Editing a nanobody against a DjlA domain

The site on the co-chaperone DjlA N-terminal domain-containing protein from Tenacibaculum poses a mixed chemical problem. Its helices and loops put greasy side chains beside charged and polar groups, and a binder must cover the former while compensating the latter for any water they lose. All structures and binding effects here are computed, not measured.

Target: MKSVSFTKDFYRAISNLFYSFSMIDKTMSVQEKKEIVWAVKQEWATNEYGFDSEELIYETMRSLIKEKQNADQAFEKFKVFFIANKELFSKDVKQELLEACHKICNADHGKNKSELILLTKLHKLIKTSNLNN

Starting nanobody: EVQLVESGGGLVQPGGSLTLSCAASGFTFRLQIDAWYRQAPGKKRELVAAINNGGITGYMDSVKGRFTISRDNAKNSVYLQMNSLRAEDTAVYYCARLYANPDVENSWGQGTLVTVSS

Predicted structure:
């Protein structure tokens, strides 16, 4: 199934996810920002749907920062979108999201991180379709 | 196939301590999380603590400062040290292994009962 067309709302949802991981500890580090930019350029940047998805992701994240959006609420916005739009989240999309969030979580040094809790919740959410048996 | 077997549950008084163990059989993945969940009667299963391969740990607020998650790579085992136990910690505790690869199903143990009662 390669013909899935992604919308602006899909990329806004992904922006909320990245924002939640980078801001759950109240500040985005330089290393976390670099991981987000790298992930976007590798997997999420395109113009094929009539808009610049890379720019949309950055614009959305800047808006969330300006609004001082709560990180847990941003995660909930992604969760709501994911549940309502599961057809957009192929196996490859799920893997790319999980890998990006793992890399953001590992970008800084620290023993106990709220990001790992959030990552664990993401794993459960994405793998809920593992009701497959 | 990865299998997870919990042990160490039992009856303990409030303020007491227990160590839960989770023995894993099989392989490990670079991007995996080991976690403890718990489920109290009539409640949803909830995350308690998590640890990744790099040793980064995370705790839910309800257990922070009282519980410690650790891993022994040589034994392929995960532990949950529970101190200052309270009645609200009474639950069945489940060990889980979560994988980034969507083709690999998450692994769950059978659960071990912890009862905190006077």
């Amino acid at each position: 199934m390669k013909s899935v067309s992604f919308t602006k709302d899909f990329y806004r949802a992904i922006s909320n996810l990245f924002y939640s991981f980078s801001m759950i500890d109240k500040t985005m580090s330089v290393q976390e920002k670099k991981e987000i930019v790298w992930a976007v350029k590798q997997e999420w940047a395109t113009n094929e749907y009539g808009f610049d998805s890379e720019e949309l992701i950055y614009e959305t994240m800047r808006s969330l920062i300006k609004e001082k959006q709560n990180a847990d609420q941003a995660f909930e916005k992604f969760k709501v979108f994911f549940i309502a739009n599961k057809e957009l989240f192929s196996k490859d999309v799920k893997q790319e999201l999980l890998e990006a969030c793992h890399k953001i979580c590992n970008a800084d040094h620290g023993k106990n991180k709220s990001e790992l809790i959030l990552l664990t919740k993401l794993h459960k959410l994405i793998k809920t379709s593992n009701l497959n048996n | 196939e990865v299998q997870l077997v919990e042990s160490g549950g039992g009856l303990v008084q409030p303020g007491g301590s227990l160590t839960l163990s989770c023995a894993a059989s099989g392989f490990t993945f670079r991007l995996q999380i080991d976690a403890w969940y718990r489920q109290a009667p009539g409640k949803k299963r909830e995350l308690v603590a998590a640890i990744n391969n790099g040793g980064i740990t995370g705790y839910m607020d309800s257990v922070k400062g009282r519980f410690t998650i650790s891993r022994d790579n040589a034994k392929n085992s995960v532990y949950l040290q529970m101190n200052s136990l309270r009645a609200e910690d009474t639950a069945v505790y489940y060990c889980a292994r979560l994988y980034a690869n969507p083709d690999v199903e998450n692994s769950w143990g059978q659960g071990t009962l912890v009862t905190v009662s006077s």

Numbering runs sequentially along each chain, not by an antibody scheme. Edits always refer to the binder, whose three binding loops are CDR1, CDR2 and CDR3, and each design is made from the best design so far.

Would I regret ordering A50I, T57I, Y99Q and D103W together? Probably; predicted binding is far worse, and the starting design stays. Originally, binder A50 rests on target L116, T57 and Y99 make backbone hydrogen bonds, and D103 forms a salt bridge with target K91. Tryptophan cannot keep that bridge, but the variant has no reliable pose and no single edit can be blamed.

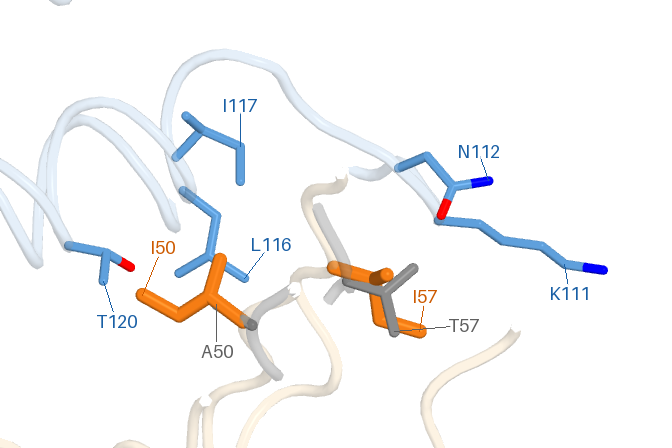
T57I and A50I are overlaid on the earlier pose near target K111 and L116, with old side chains gray, new ones orange and target residues blue. These views use one predicted model apiece and draw its polar contacts as dashes; the description keeps to bonds found in a majority of the models.

With I33Q, is predicted binding tightened or loosened? Greatly loosened, so the edit is dropped. This CDR1 isoleucine sits against target H102, L116 and L119, and with glutamine the binder cannot be placed confidently. A polar amide probably suits this largely greasy patch poorly.

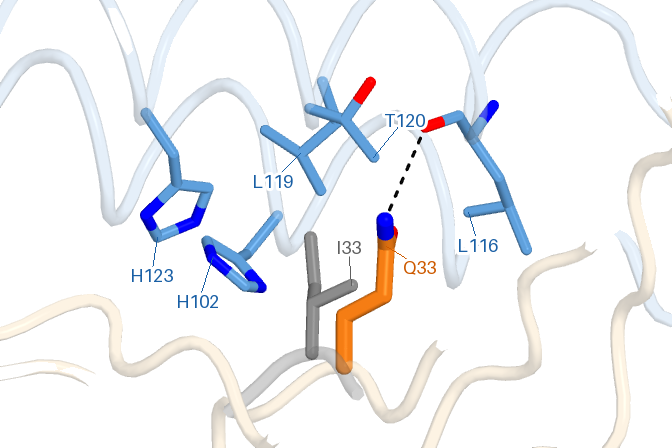
I33Q is shown with target H102, L116 and L119.

Is the nanobody a worse binder after I33L and G54A? No, it is predicted to bind better, and both edits carry forward. Leucine keeps contact with target L116 and L119 while losing H102, and the CDR2 alanine grazes target N106 and H109. Binder N52, A100 and P102 also gain packing, which suggests a closer overall fit, though either edit could be responsible.

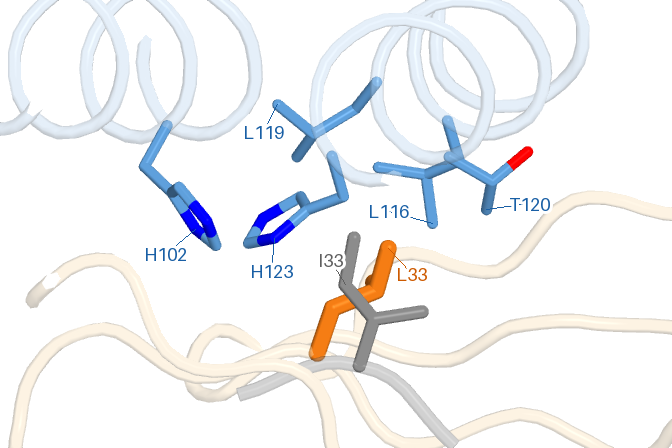
I33L is shown with target H102, L116 and L119.

Which way does predicted binding move with Q32H, I56Y, G58F and L98N? Downward, so none is kept. Binder position 32 remains peripheral, while the new aromatics lie against the target loop around H109 and the helix at L116 and I117. Binder N98, however, loses target T120, and binder M60 loses target I117. The lost packing may outweigh the additions.

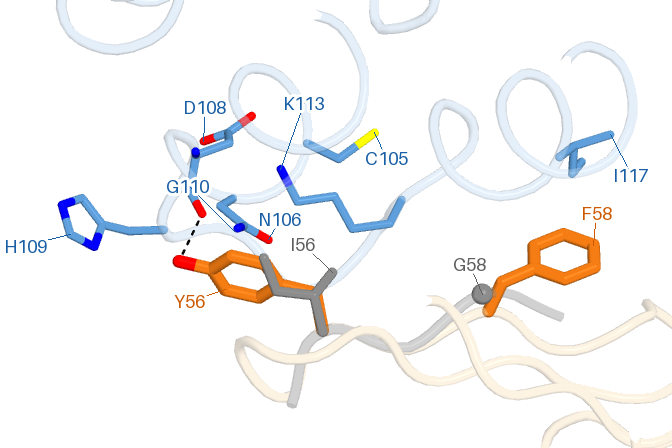
I56Y and G58F appear beside target D108, H109, K113 and I117.

True or false: D103E changes predicted binding very little. True, and the design keeps D103. Either acid in this CDR3 position forms a salt bridge with target K91, whose flexible side chain probably accommodates the extra length.

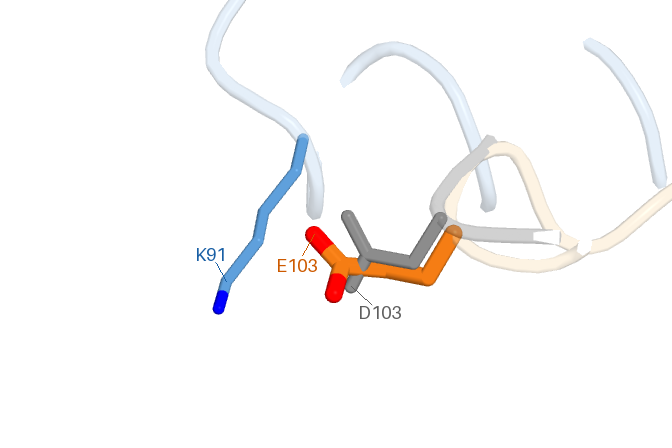
D103E is shown with target K91.

Would E105K with N106F be an order to regret? Not really; predicted binding is about the same, and neither is adopted. Binder position 105 has no stable contact either way. Phenylalanine gives up binder N106's hydrogen bond to target K127, suggesting that this bond contributes little here.

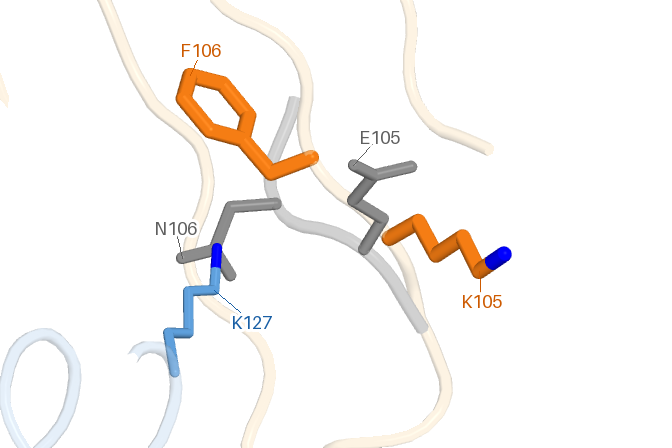
N106F and E105K appear with target K127.

Do L31H and G58V tighten or loosen modelled binding? They loosen it sharply and are discarded. Binder L31 lies across target E99, H102 and K103, while G58 skims the surface near target L116. Histidine may pack less well, or valine may strain CDR2, but there is no dependable pose to decide between these ideas.

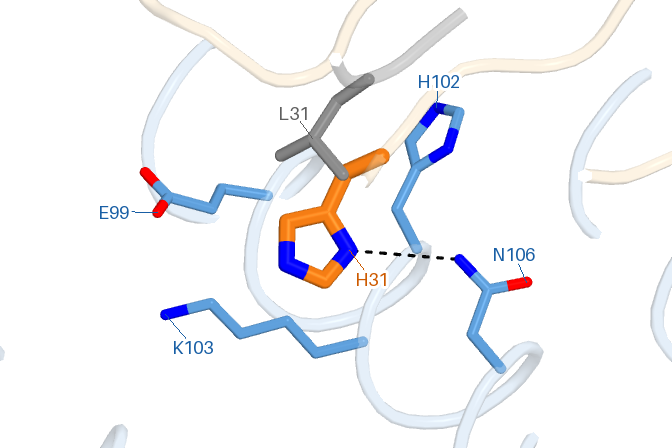
L31H is shown with target E99, H102 and K103.

Is binding expected to be worse after T57S and Y59S? Yes, so the best design so far stands. Both CDR2 positions touch the target only lightly before and after, and binder D61 even gains a salt bridge to target K113. The contacts do not explain the decline.

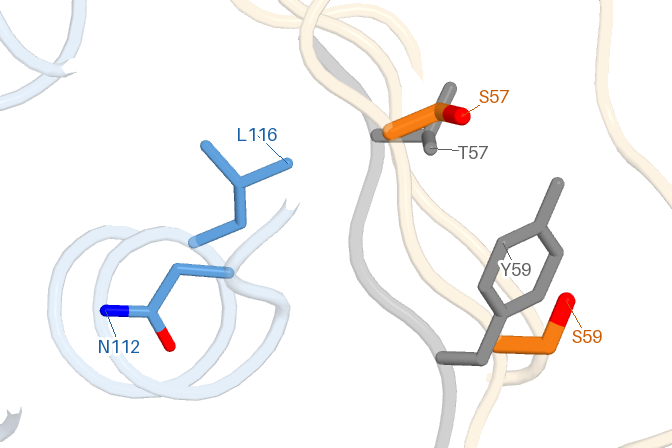
T57S and Y59S appear near target N112 and L116.

Where does predicted binding go with N52I, T57L, Y99L and A100E? Steeply down, and the set is dropped. Isoleucine removes the amide of binder N52, which hydrogen-bonds to target N106. Glutamate puts a negative charge where binder A100 nestles against target L98, E99 and H102, so crowding and repulsion are plausible, although the variant's pose is too uncertain to show them.

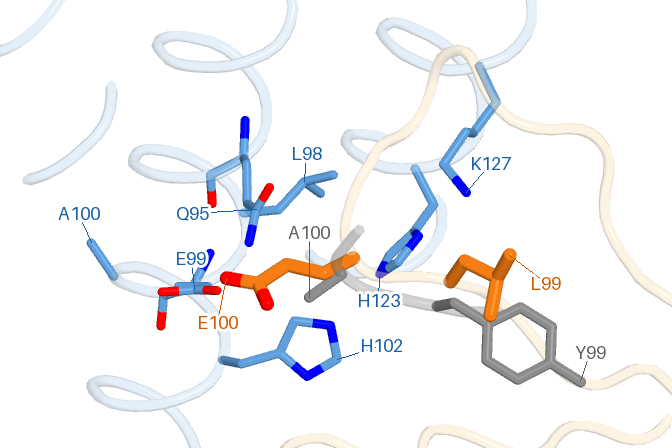
A100E and Y99L are overlaid on the earlier pose near target L98, E99, H102 and K127.

True or false: L33I, I56N, T57Q and E105K leave predicted binding nearly unchanged. False; it improves, and all four carry forward. Where binder I56 offered only packing, N56 hydrogen-bonds to the backbone of target C105, D108, G110 and K111. Binder Q57 pairs backbone to backbone with target K111 and K113, the restored I33 regains target H102, and binder K105 makes no lasting contact. Satisfying the target loop's polar backbone is a likely benefit, though no edit is isolated.

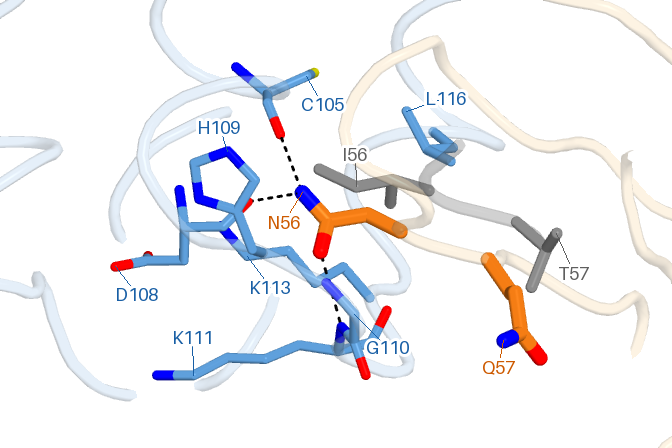
I56N and T57Q are shown with target C105, D108, G110, K111 and K113.

Would I regret ordering A100G and P102M? Not on predicted binding alone, which is about level, but they are not kept. The original CDR3 residues cover target Q95, L98, E99 and H102. The variant docks differently, with methionine against target R12, A13, K77 and F81, so the tie says little about what the original site tolerates.

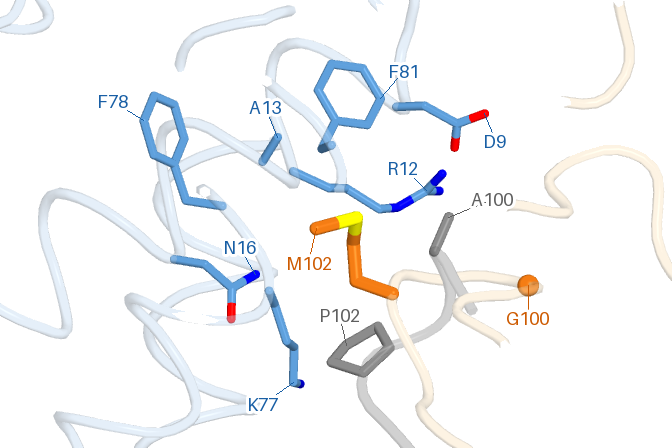
P102M and A100G appear near target D9, R12, K77 and F81, with the old binder overlaid on the new pose.

With N56R and Q57T, is computed binding tighter or looser? Much looser, so both are rejected. Arginine keeps hydrogen bonds to target C105 and D108 but loses those to G110 and K111, and binder position 57 loses its backbone pairing. Binder N52 and A54 shed bonds too, as though the pair unseats CDR2 from the target loop.

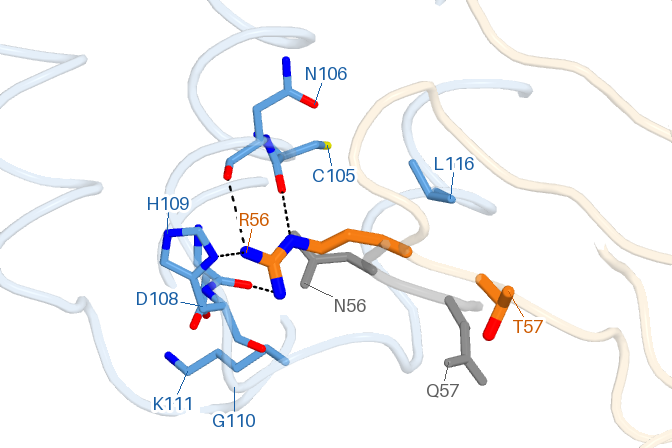
N56R and Q57T appear beside target C105, D108, G110 and K111.

Do G55S, L98G, N101S and V104L make a worse binder? Yes, far worse in the prediction, and none survives. Binder G55 and N101 make only glancing contact, and V104 bonds through its backbone. Removing the leucine that covers target T120 and H123 is a reasonable suspect, but four edits and no trustworthy pose leave the cause open.

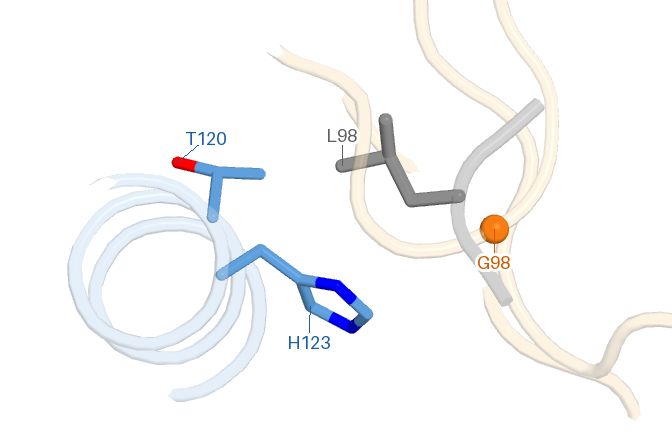
L98G is overlaid on the earlier pose beside target T120 and H123.

In which direction do L31R, A54T, G58M and V104M move predicted binding? Far downward, so they are set aside. Arginine would bring positive charge near target K103, which binder L31 touches, while threonine and methionine add bulk where CDR2 approaches the target. Either could hurt, but no convincing pose emerges.

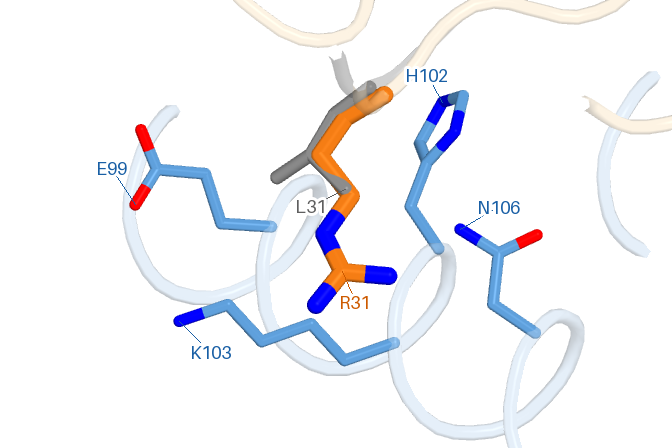
L31R is overlaid on the earlier pose beside target E99, H102 and K103.

True or false: N106F alone makes little difference to predicted binding. False; it improves, and the edit is kept. Binder position 106 trades its hydrogen bond to target K127 for packing on target N130 and L131 and a backbone bond to N130. Binder Y37 and L98 also close on target L131, suggesting a small hydrophobic cluster. The earlier design with K105 and F106 showed no gain, so the benefit seems to depend on the changes since made at binder positions 33, 56 and 57.

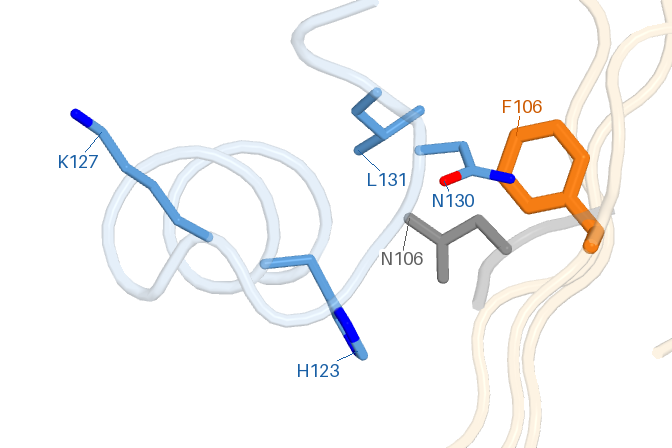
N106F is shown with target K127, N130 and L131.

Would ordering Q57D, A100V, K105T and S107Q be cause for regret? Probably; predicted binding worsens, and they are left out. The pose shifts, aspartate loses the backbone pairing with target K113, and valine meets target Q95 instead of L98, E99 and H102. Binder T105 and Q107 reach target L131, apparently without making up the loss.

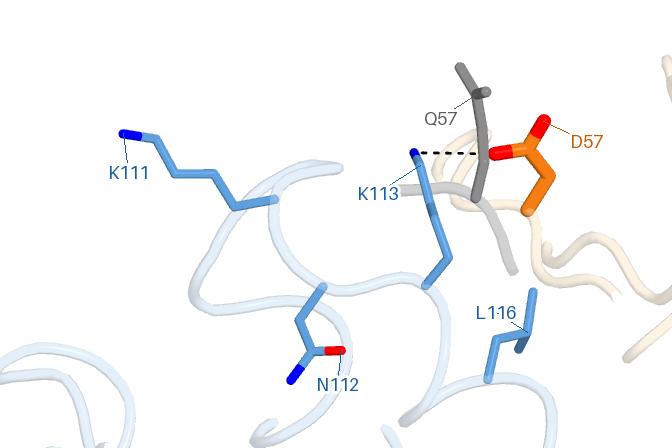
Q57D appears with target K111, K113 and L116.

Do I51L and N56L tighten or loosen expected binding? They loosen it greatly and are not retained. Binder position 51 had little contact to lose. Leucine at 56 rests on target L116, but its side chain cannot replace asparagine's hydrogen bonds to target C105, D108 and G110, probably the main cost.

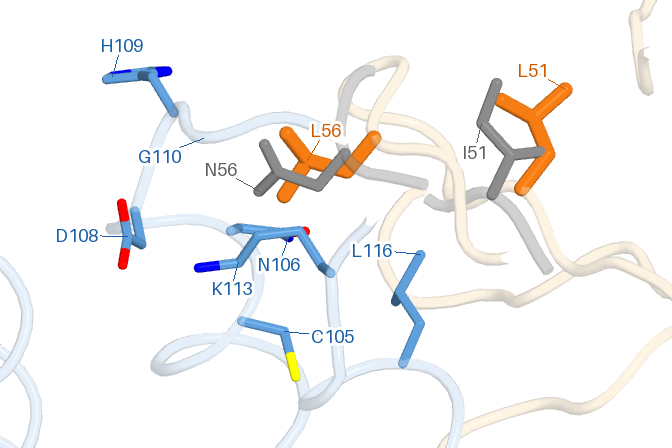
N56L and I51L are shown with target C105, D108, G110 and L116.

Does the variant with N56I, Q57T, K105A and F106D bind more tightly than the best design so far? No; predicted binding is much weaker, and the edits are dropped. Isoleucine replaces hydrogen bonds to the target backbone with packing, and aspartate leaves target N130 and L131 for a salt bridge with K127. Binder T57 still pairs with target K113 and position 105 had little contact, so the losses at 56 and 106 are the likelier causes.

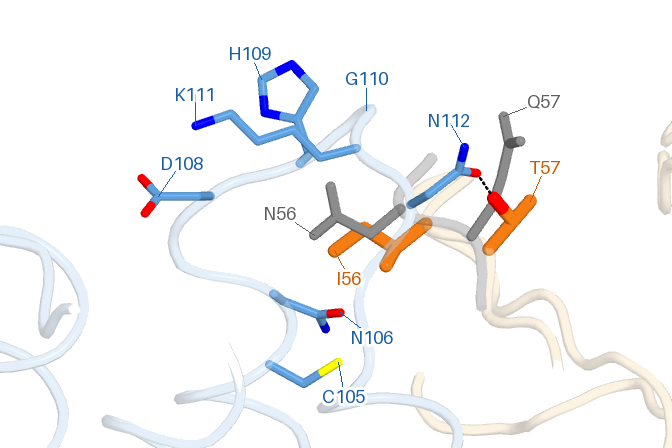
N56I and Q57T appear beside target C105, N106 and N112.

The best design overall carries G54A, I56N, T57Q, E105K and N106F. It has a confidently modelled interface and is predicted to bind far better than the start.

Final nanobody: EVQLVESGGGLVQPGGSLTLSCAASGFTFRLQIDAWYRQAPGKKRELVAAINNAGNQGYMDSVKGRFTISRDNAKNSVYLQMNSLRAEDTAVYYCARLYANPDVKFSWGQGTLVTVSS

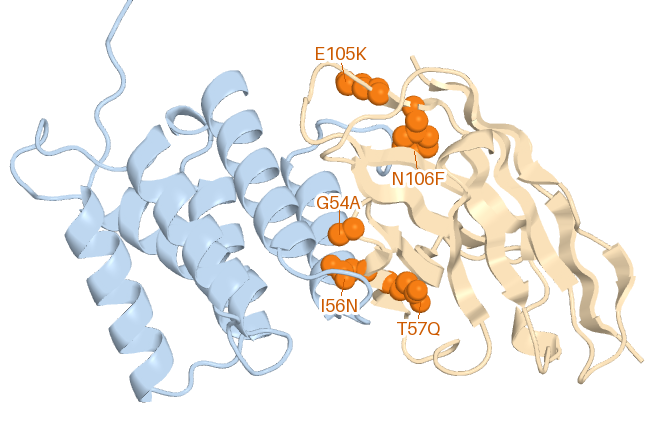
The final complex shows the target in pale blue and the binder in pale orange, with side chains that differ from the start as orange spheres.

Against this target's helices, the predictions favor nonpolar binder side chains: leucine at 31 and 98, isoleucine or leucine at 33, and a small alanine at 100, with either acid at 103 to meet target K91. Along the target loop they favor asparagine at binder 56 to bond with the backbone, supported by binder N52 and backbone pairing at 57. With that arrangement in place, they favor phenylalanine at binder 106 against target L131. They disfavor glutamine at binder 33 and, judging only from combined edits, greasy or long side chains at 56, added bulk at 58, and loss of the leucines at 31 and 98.